# Mutating a minibinder against a Caulobacter RelE/ParE family toxin

The target is a RelE/ParE family toxin from a type II toxin-antitoxin system of Caulobacter.

Target sequence: MKPVIVTPRAYEDIRRLEAWLIDKDIAAAERVGPLLFNAMMSLSEFPERGVQALRSRGRELFVPFGAHGYVVRYRVEATRVLIATVHHSLERR

Starting binder sequence: SEKLEKKLIKALKKAISLRGDLQIPPNADDMSPEEVAEKLKKAGEAYEEIKKLVEVASKYKEYAKYARMLLKQAVDEYEALIKKLSQ

Modelled complex:
Amino acid sequence: MKPVIVTPRAYEDIRRLEAWLIDKDIAAAERVGPLLFNAMMSLSEFPERGVQALRSRGRELFVPFGAHGYVVRYRVEATRVLIATVHHSLERR
Amino acid sequence: SEKLEKKLIKALKKAISLRGDLQIPPNADDMSPEEVAEKLKKAGEAYEEIKKLVEVASKYKEYAKYARMLLKQAVDEYEALIKKLSQ
Repeated sequence: MKPVIVTPRAYEDIRRLEAWLIDKDIAAAERVGPLLFNAMMSLSEFPERGVQALRSRGRELFVPFGAHGYVVRYRVEATRVLIATVHHSLERR
Repeated sequence: SEKLEKKLIKALKKAISLRGDLQIPPNADDMSPEEVAEKLKKAGEAYEEIKKLVEVASKYKEYAKYARMLLKQAVDEYEALIKKLSQ
């Protein structure tokens, strides 16, 4: 199993997503952190869960949440899984 | 009241933002003693402010579970930072 390393950018992304939910749906805000954390930690055992991009070495894990979800972008390195960014599925990044 | 709810939401958003000061910096292994001291000082101030902000929200049923979860996350992050920078 490879350790999962969450980058500063990914932490910042998660904080931004939580803050966005607080004044819209605090029950959702309560759930999204643990949901994303559990999904990211699962990549230690199952690093191939995400789909591979055609023209990069990165992978994307879709994490369902309500009618939409979140996209976790990550790379599988020789000794670790590196979480690069997290975005809502409707964000165009 | 609506005014009170806005203040509670603002407090929780501020607490979330302050958790950024608790994160282990990417250059942690290369920091000077002076940089470590400044980071730990800023982290300590952020942590104390988070506790105050969370406590306010924790008194209200609609926010208490989220507030307690947020505080636990801050505690864990601060302890990890201290452990990393105190080695």

All structures and effects described here are computational predictions, evaluated at the binding interface, rather than measurements.

## Mutant 1: I16V

I16V, in the binder's first helix, is strongly favored by the calculation over the starting design. Ile16 lies against target Arg15, Glu18, Ala19 and Ile22, while valine, one carbon smaller, keeps only Arg15 and Glu18. New contacts appear nearby, as binder Lys13 reaches target Ile22 and binder Tyr66 meets target Glu18. The smaller side chain may let its neighbors settle closer to the target helix. This mutant becomes the reference, the design on which mutations are made and against which they are judged.

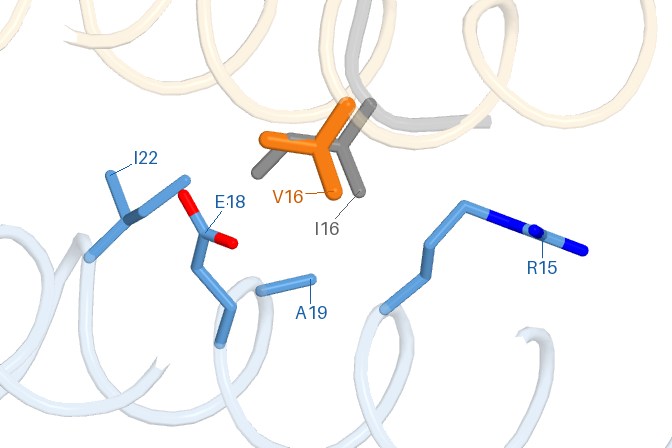
I16V beside target Arg15, Glu18, Ala19 and Ile22, with the old side chain in gray, the new one in orange and target residues in blue. The close-ups each come from a single predicted structure, whose polar contacts are dashed; a bond that most other predictions lack is treated as absent in the text.

## Mutant 2: Q23E

Q23E, in the loop after the first helix, is expected to hurt considerably. Binder Gln23 rests against target Tyr11 in the reference. Glutamate has nearly the same shape but carries a negative charge, and with it the binder cannot be placed reliably on the target. No trustworthy new contacts are available to explain the loss, and the reference keeps glutamine.

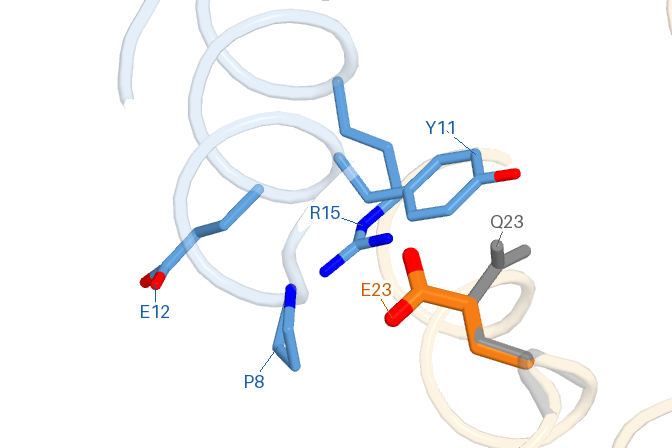
Q23E laid onto the reference pose, with target Pro8, Tyr11, Glu12 and Arg15.

## Mutant 3: Y66T

In the third helix, Y66T is strongly disfavored. Binder Tyr66 forms a hydrogen bond with target Glu18 and packs against that residue as well as Ile22, Ile26, Ala29 and Glu30. Threonine retains a hydroxyl group but is probably too short to cover this patch. The mutant's predicted placement is uncertain, so this reading rests on the tyrosine's contacts alone.

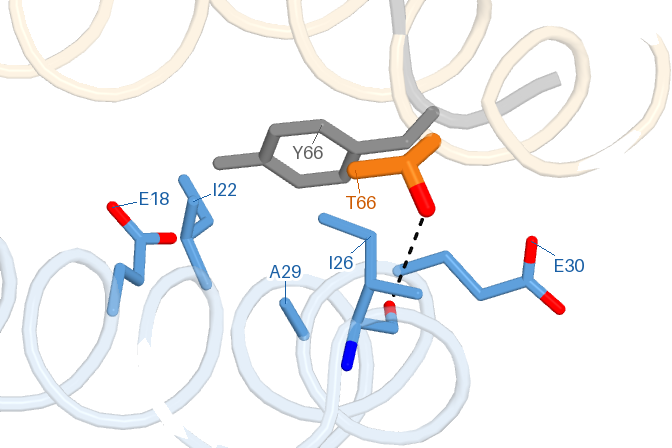
Y66T with target Glu18, Ile22, Ile26, Ala29 and Glu30.

## Mutant 4: S17A

S17A, in the first helix, leaves the prediction essentially unchanged. Serine and alanine both just graze target Arg15, which suggests that the serine hydroxyl contributes little to the interface. The mutation is not carried forward.

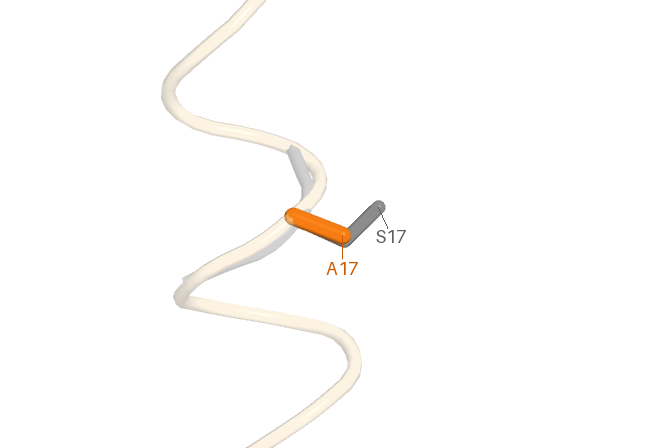
S17A, with no target residue close enough to be drawn.

## Mutant 5: L70F

The calculation strongly disfavors L70F, in the third helix. Leucine and phenylalanine each make only marginal contact with target Glu18, but in the mutant the binder shifts and its Arg19 loses a salt bridge to that glutamate. The bulkier ring may be hard to accommodate without moving the binder, so that a mutation on one helix costs a contact on another. Leu70 stays.

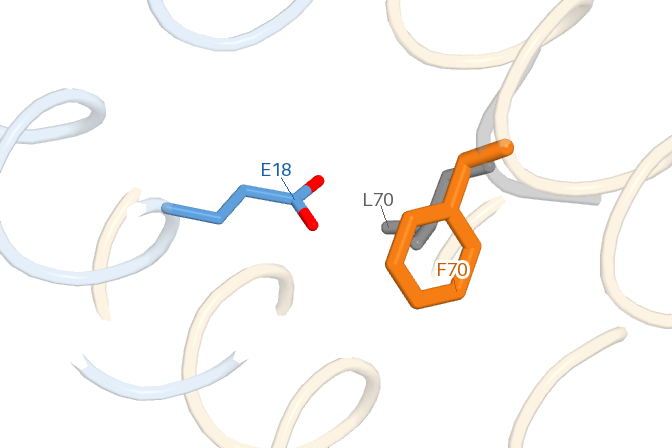
L70F beside target Glu18.

## Mutant 6: Q73I

Q73I, a turn farther along the third helix, is expected to hurt. Binder Gln73 brushes target Glu18 and Pro34, whereas isoleucine makes no consistent contact with the target. A longer, polar side chain may suit this edge better, although such faint contacts offer only a weak explanation. The reference retains Gln73.

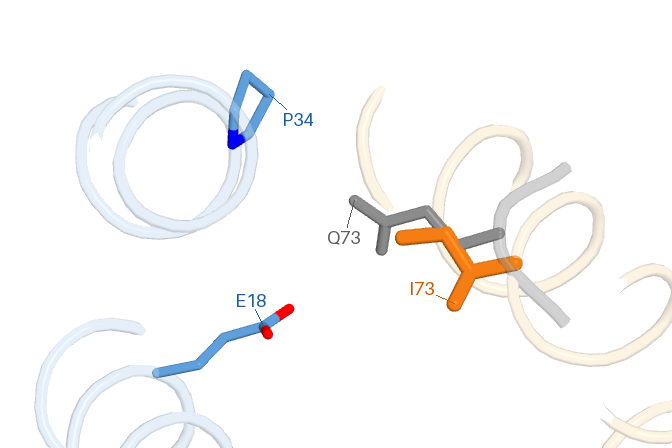
Q73I with target Glu18 and Pro34.

## Mutant 7: Y66R

Placing arginine in the third helix with Y66R is heavily disfavored. Its positive charge might seem a good match for target Glu18 and Glu30, yet the calculation finds no dependable arrangement of the complex. The tyrosine also covers the nonpolar target residues Ile22, Ile26 and Ala29, and a flexible, charged chain is probably a poor substitute for a ring there.

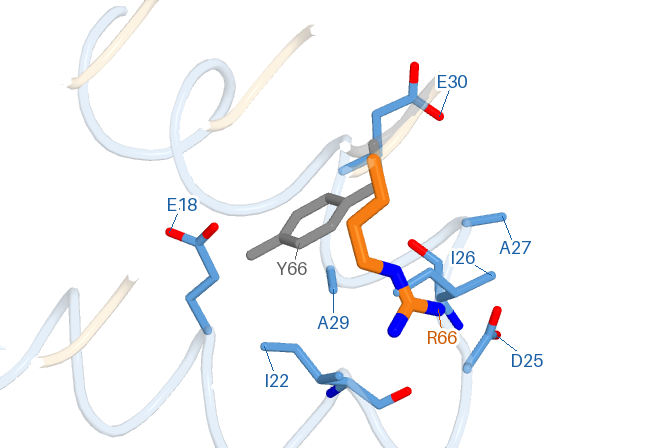
Y66R laid onto the reference pose, with target residues including Glu18, Ile22, Ile26, Ala29 and Glu30.

## Mutant 8: K65I

K65I, also in the third helix, is expected to hurt substantially. Binder Lys65 lies along target Glu30 and forms a salt bridge with it, while the isoleucine mutant has no well-defined position on the target. One plausible reason is that the mutation leaves the carboxylate facing a side chain with neither a charge nor a hydrogen-bonding group. It is set aside.

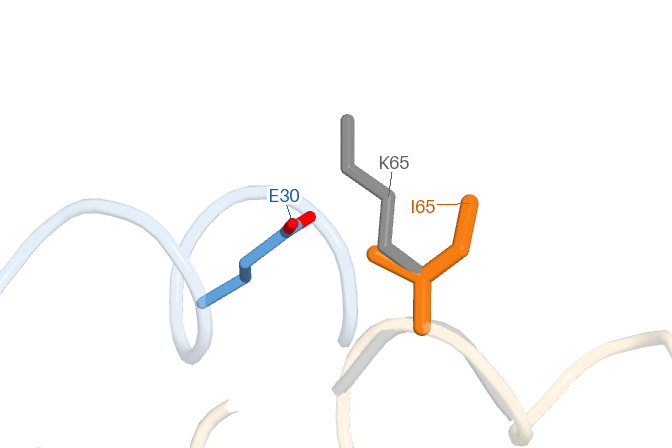
K65I laid onto the reference pose, beside target Glu30.

## Mutant 9: R19D

R19D reverses a charge in the first helix and is strongly disfavored. Binder Arg19 forms a salt bridge with target Glu18. Aspartate would remove that pairing and bring a second negative charge near the glutamate. This likely accounts for the result, though the mutant complex is too uncertain to show it. Arg19 is kept.

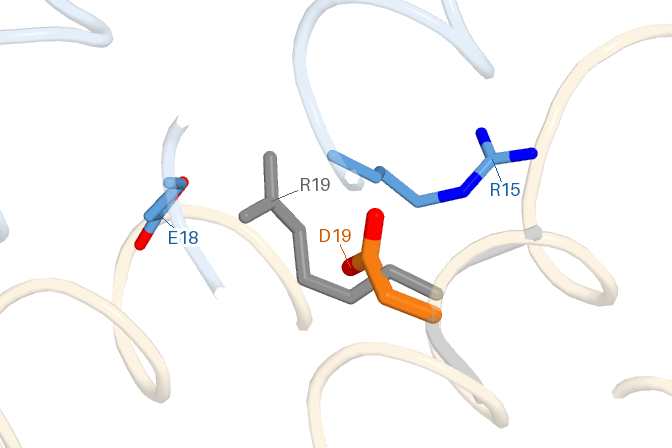
R19D laid onto the reference pose, with target Arg15 and Glu18.

## Mutant 10: I9K

I9K, earlier in the first helix, is expected to help. Binder Ile9 sits against target Ile22 and Asp23, and lysine preserves both contacts while adding a hydrogen bond to the Asp23 backbone. Its hydrocarbon stem can apparently do the packing, leaving its amino group free to reach a polar partner. The reference now carries I16V and I9K.

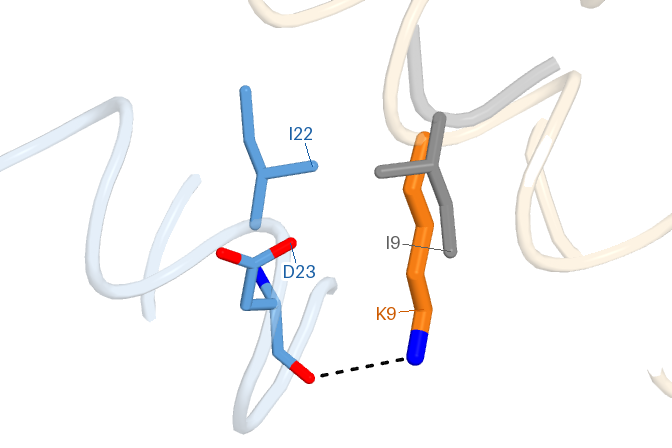
I9K with target Ile22 and Asp23.

## Mutant 11: Y66E

Y66E puts an acidic residue in the third helix, and the calculation strongly disfavors it. The binder loses the ring that spans target Ile22, Ile26 and Ala29, and its placement becomes unreliable. Repulsion from target Glu18 and Glu30 may contribute. However, neutral, positive and negative replacements all fare badly here, so the missing tyrosine is the simpler shared explanation.

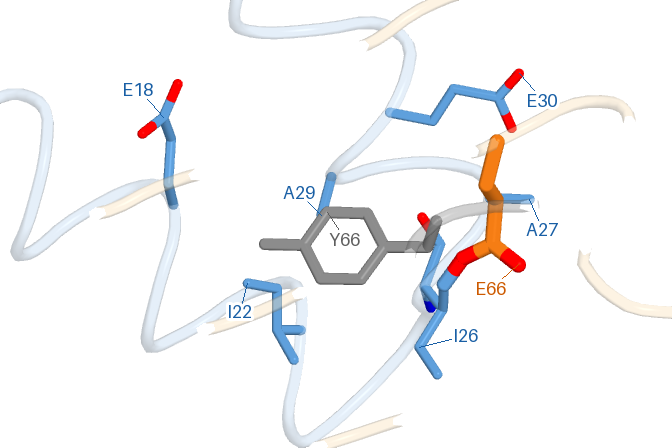
Y66E with target Glu18, Ile22, Ile26, Ala27, Ala29 and Glu30.

## Mutant 12: K41E

K41E, a charge reversal in the second helix, makes no appreciable difference to the calculation. Neither side chain has a lasting contact with the target, which probably explains why the sign of the charge matters so little. The reference keeps Lys41.

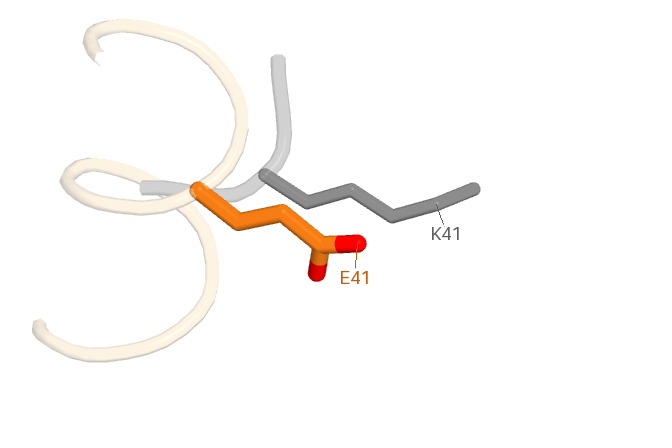
K41E, with no target residue near enough to appear.

## Mutant 13: S17A

Made on the reference that includes I9K, S17A is again neutral. Both versions of this first-helix residue only skim target Arg15, as before, and serine remains in place.

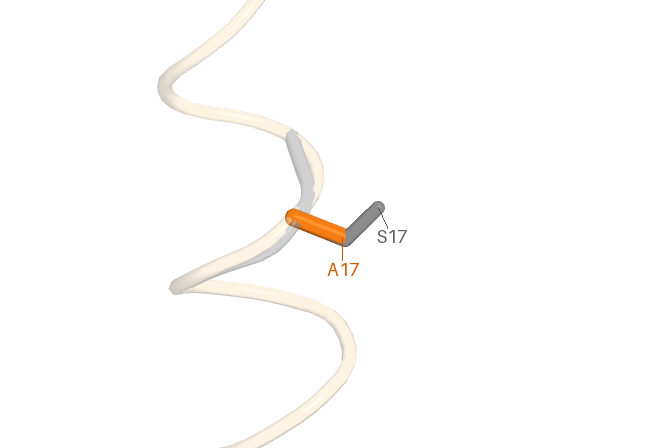
S17A, with no target residue within drawing range.

## Mutant 14: K65S

K65S shortens a third-helix side chain and is favored by the calculation. The lysine's packing and salt bridge with target Glu30 give way to a hydrogen bond from serine to the same residue. Taken with K65I, this suggests that Glu30 needs a polar partner, which does not have to be charged. K65S joins I16V and I9K in the reference.

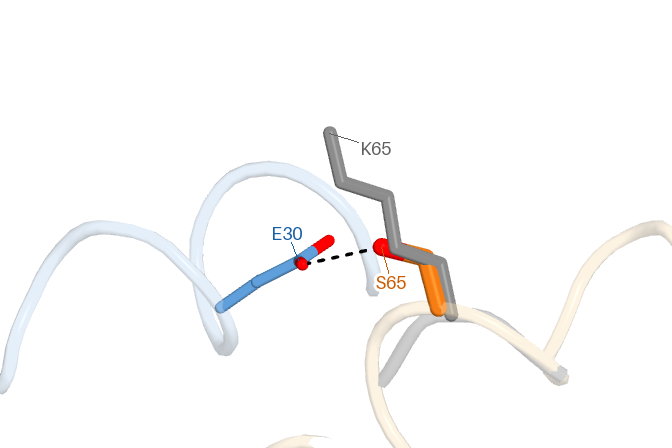
K65S beside target Glu30.

## Mutant 15: Q23E

On the current reference, the loop mutation Q23E is expected neither to help nor to hurt. Binder Gln23 now makes only glancing contact with target Tyr11 and Arg15. Glutamate packs against Tyr11 and forms a salt bridge with Arg15, yet these contacts bring no net gain, and it is not adopted.

The same mutation is strongly disfavored in mutant 2, which lacks I9K and K65S. Its predicted effect thus appears to depend on the rest of the binder, for reasons the contacts do not reveal.

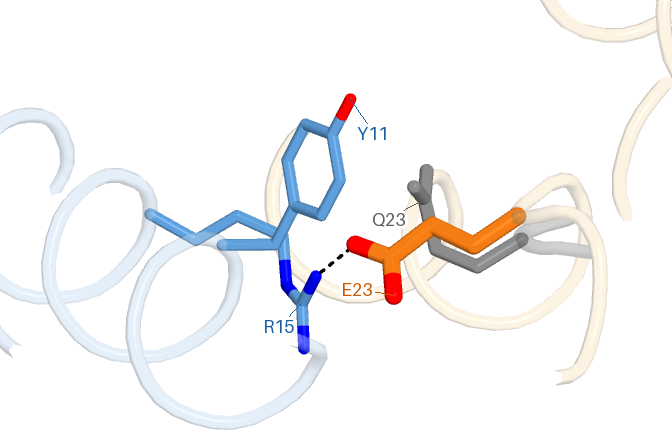
Q23E with target Tyr11 and Arg15.

## Mutant 16: K61P

K61P, near the start of the third helix, is expected to help. Neither lysine nor proline holds a contact with the target, but binder Met69 regains the packing against target Pro34 that it has in the starting design. Proline restricts the backbone and is often tolerated in a helix's first turn, so it may act indirectly by positioning this helix. The mutation is added to the reference.

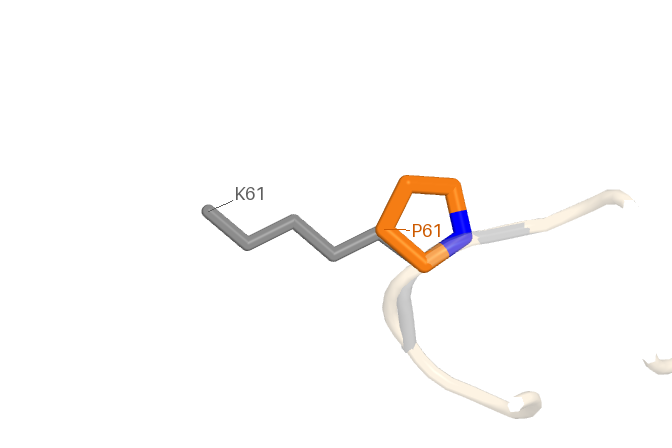
K61P, with no target residue close enough to be shown.

## Mutant 17: M69K

With M69K, in the third helix, the prediction stays about level. Binder Met69 touches target Glu30 and Pro34. Lysine keeps the Glu30 contact and adds a salt bridge to it, but no longer packs against Pro34. The gain and loss may roughly cancel, and methionine stays.

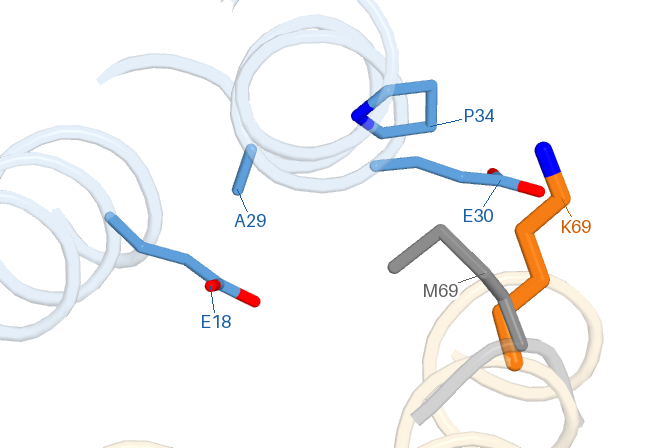
M69K with target Glu18, Ala29, Glu30 and Pro34.

## The final design: I9K, I16V, K61P and K65S

Mutant 16 is the best design overall. It is strongly favored over the starting sequence, and its interface is predicted with confidence.

Final binder sequence: SEKLEKKLKKALKKAVSLRGDLQIPPNADDMSPEEVAEKLKKAGEAYEEIKKLVEVASKYPEYASYARMLLKQAVDEYEALIKKLSQ

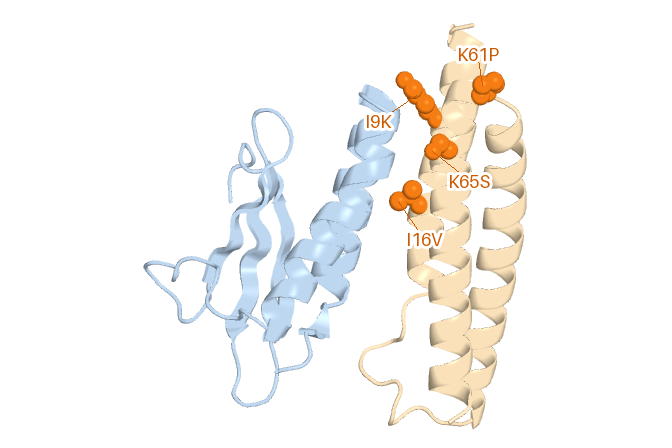
The whole final complex, with the target in pale blue, the binder in pale orange and the side chains that differ from the start as orange spheres.

## What this target wants from a binder

The predictions favor a binder whose first and third helices meet a helical target surface where nonpolar Ile22, Ile26 and Ala29 lie among acidic Glu18, Asp23 and Glu30. Binder position 66 is best served by tyrosine, which covers the nonpolar patch and hydrogen-bonds to Glu18. At binder position 16, compact valine is preferred to isoleucine.

Around these, the favored design gives each of those acidic residues a polar partner. Binder Arg19 pairs with target Glu18, binder Lys13 and Lys9 engage the side chain and backbone of target Asp23, respectively, and binder Ser65 hydrogen-bonds to target Glu30. Binder position 69 accepts methionine or lysine, and proline is favored at 61 without a direct contact. Binder Leu12, Pro26 and Tyr63 add packing against target Ile22, Pro8 and Ile26, respectively, though their preferences, like that of Lys13, are untested.

The predictions argue against replacing binder Tyr66 with a short or charged residue, and against aspartate at 19, isoleucine at 65 or 73, and phenylalanine at 70. Glutamate at binder position 23 is neutral at best, and neither S17A nor K41E offers an expected gain.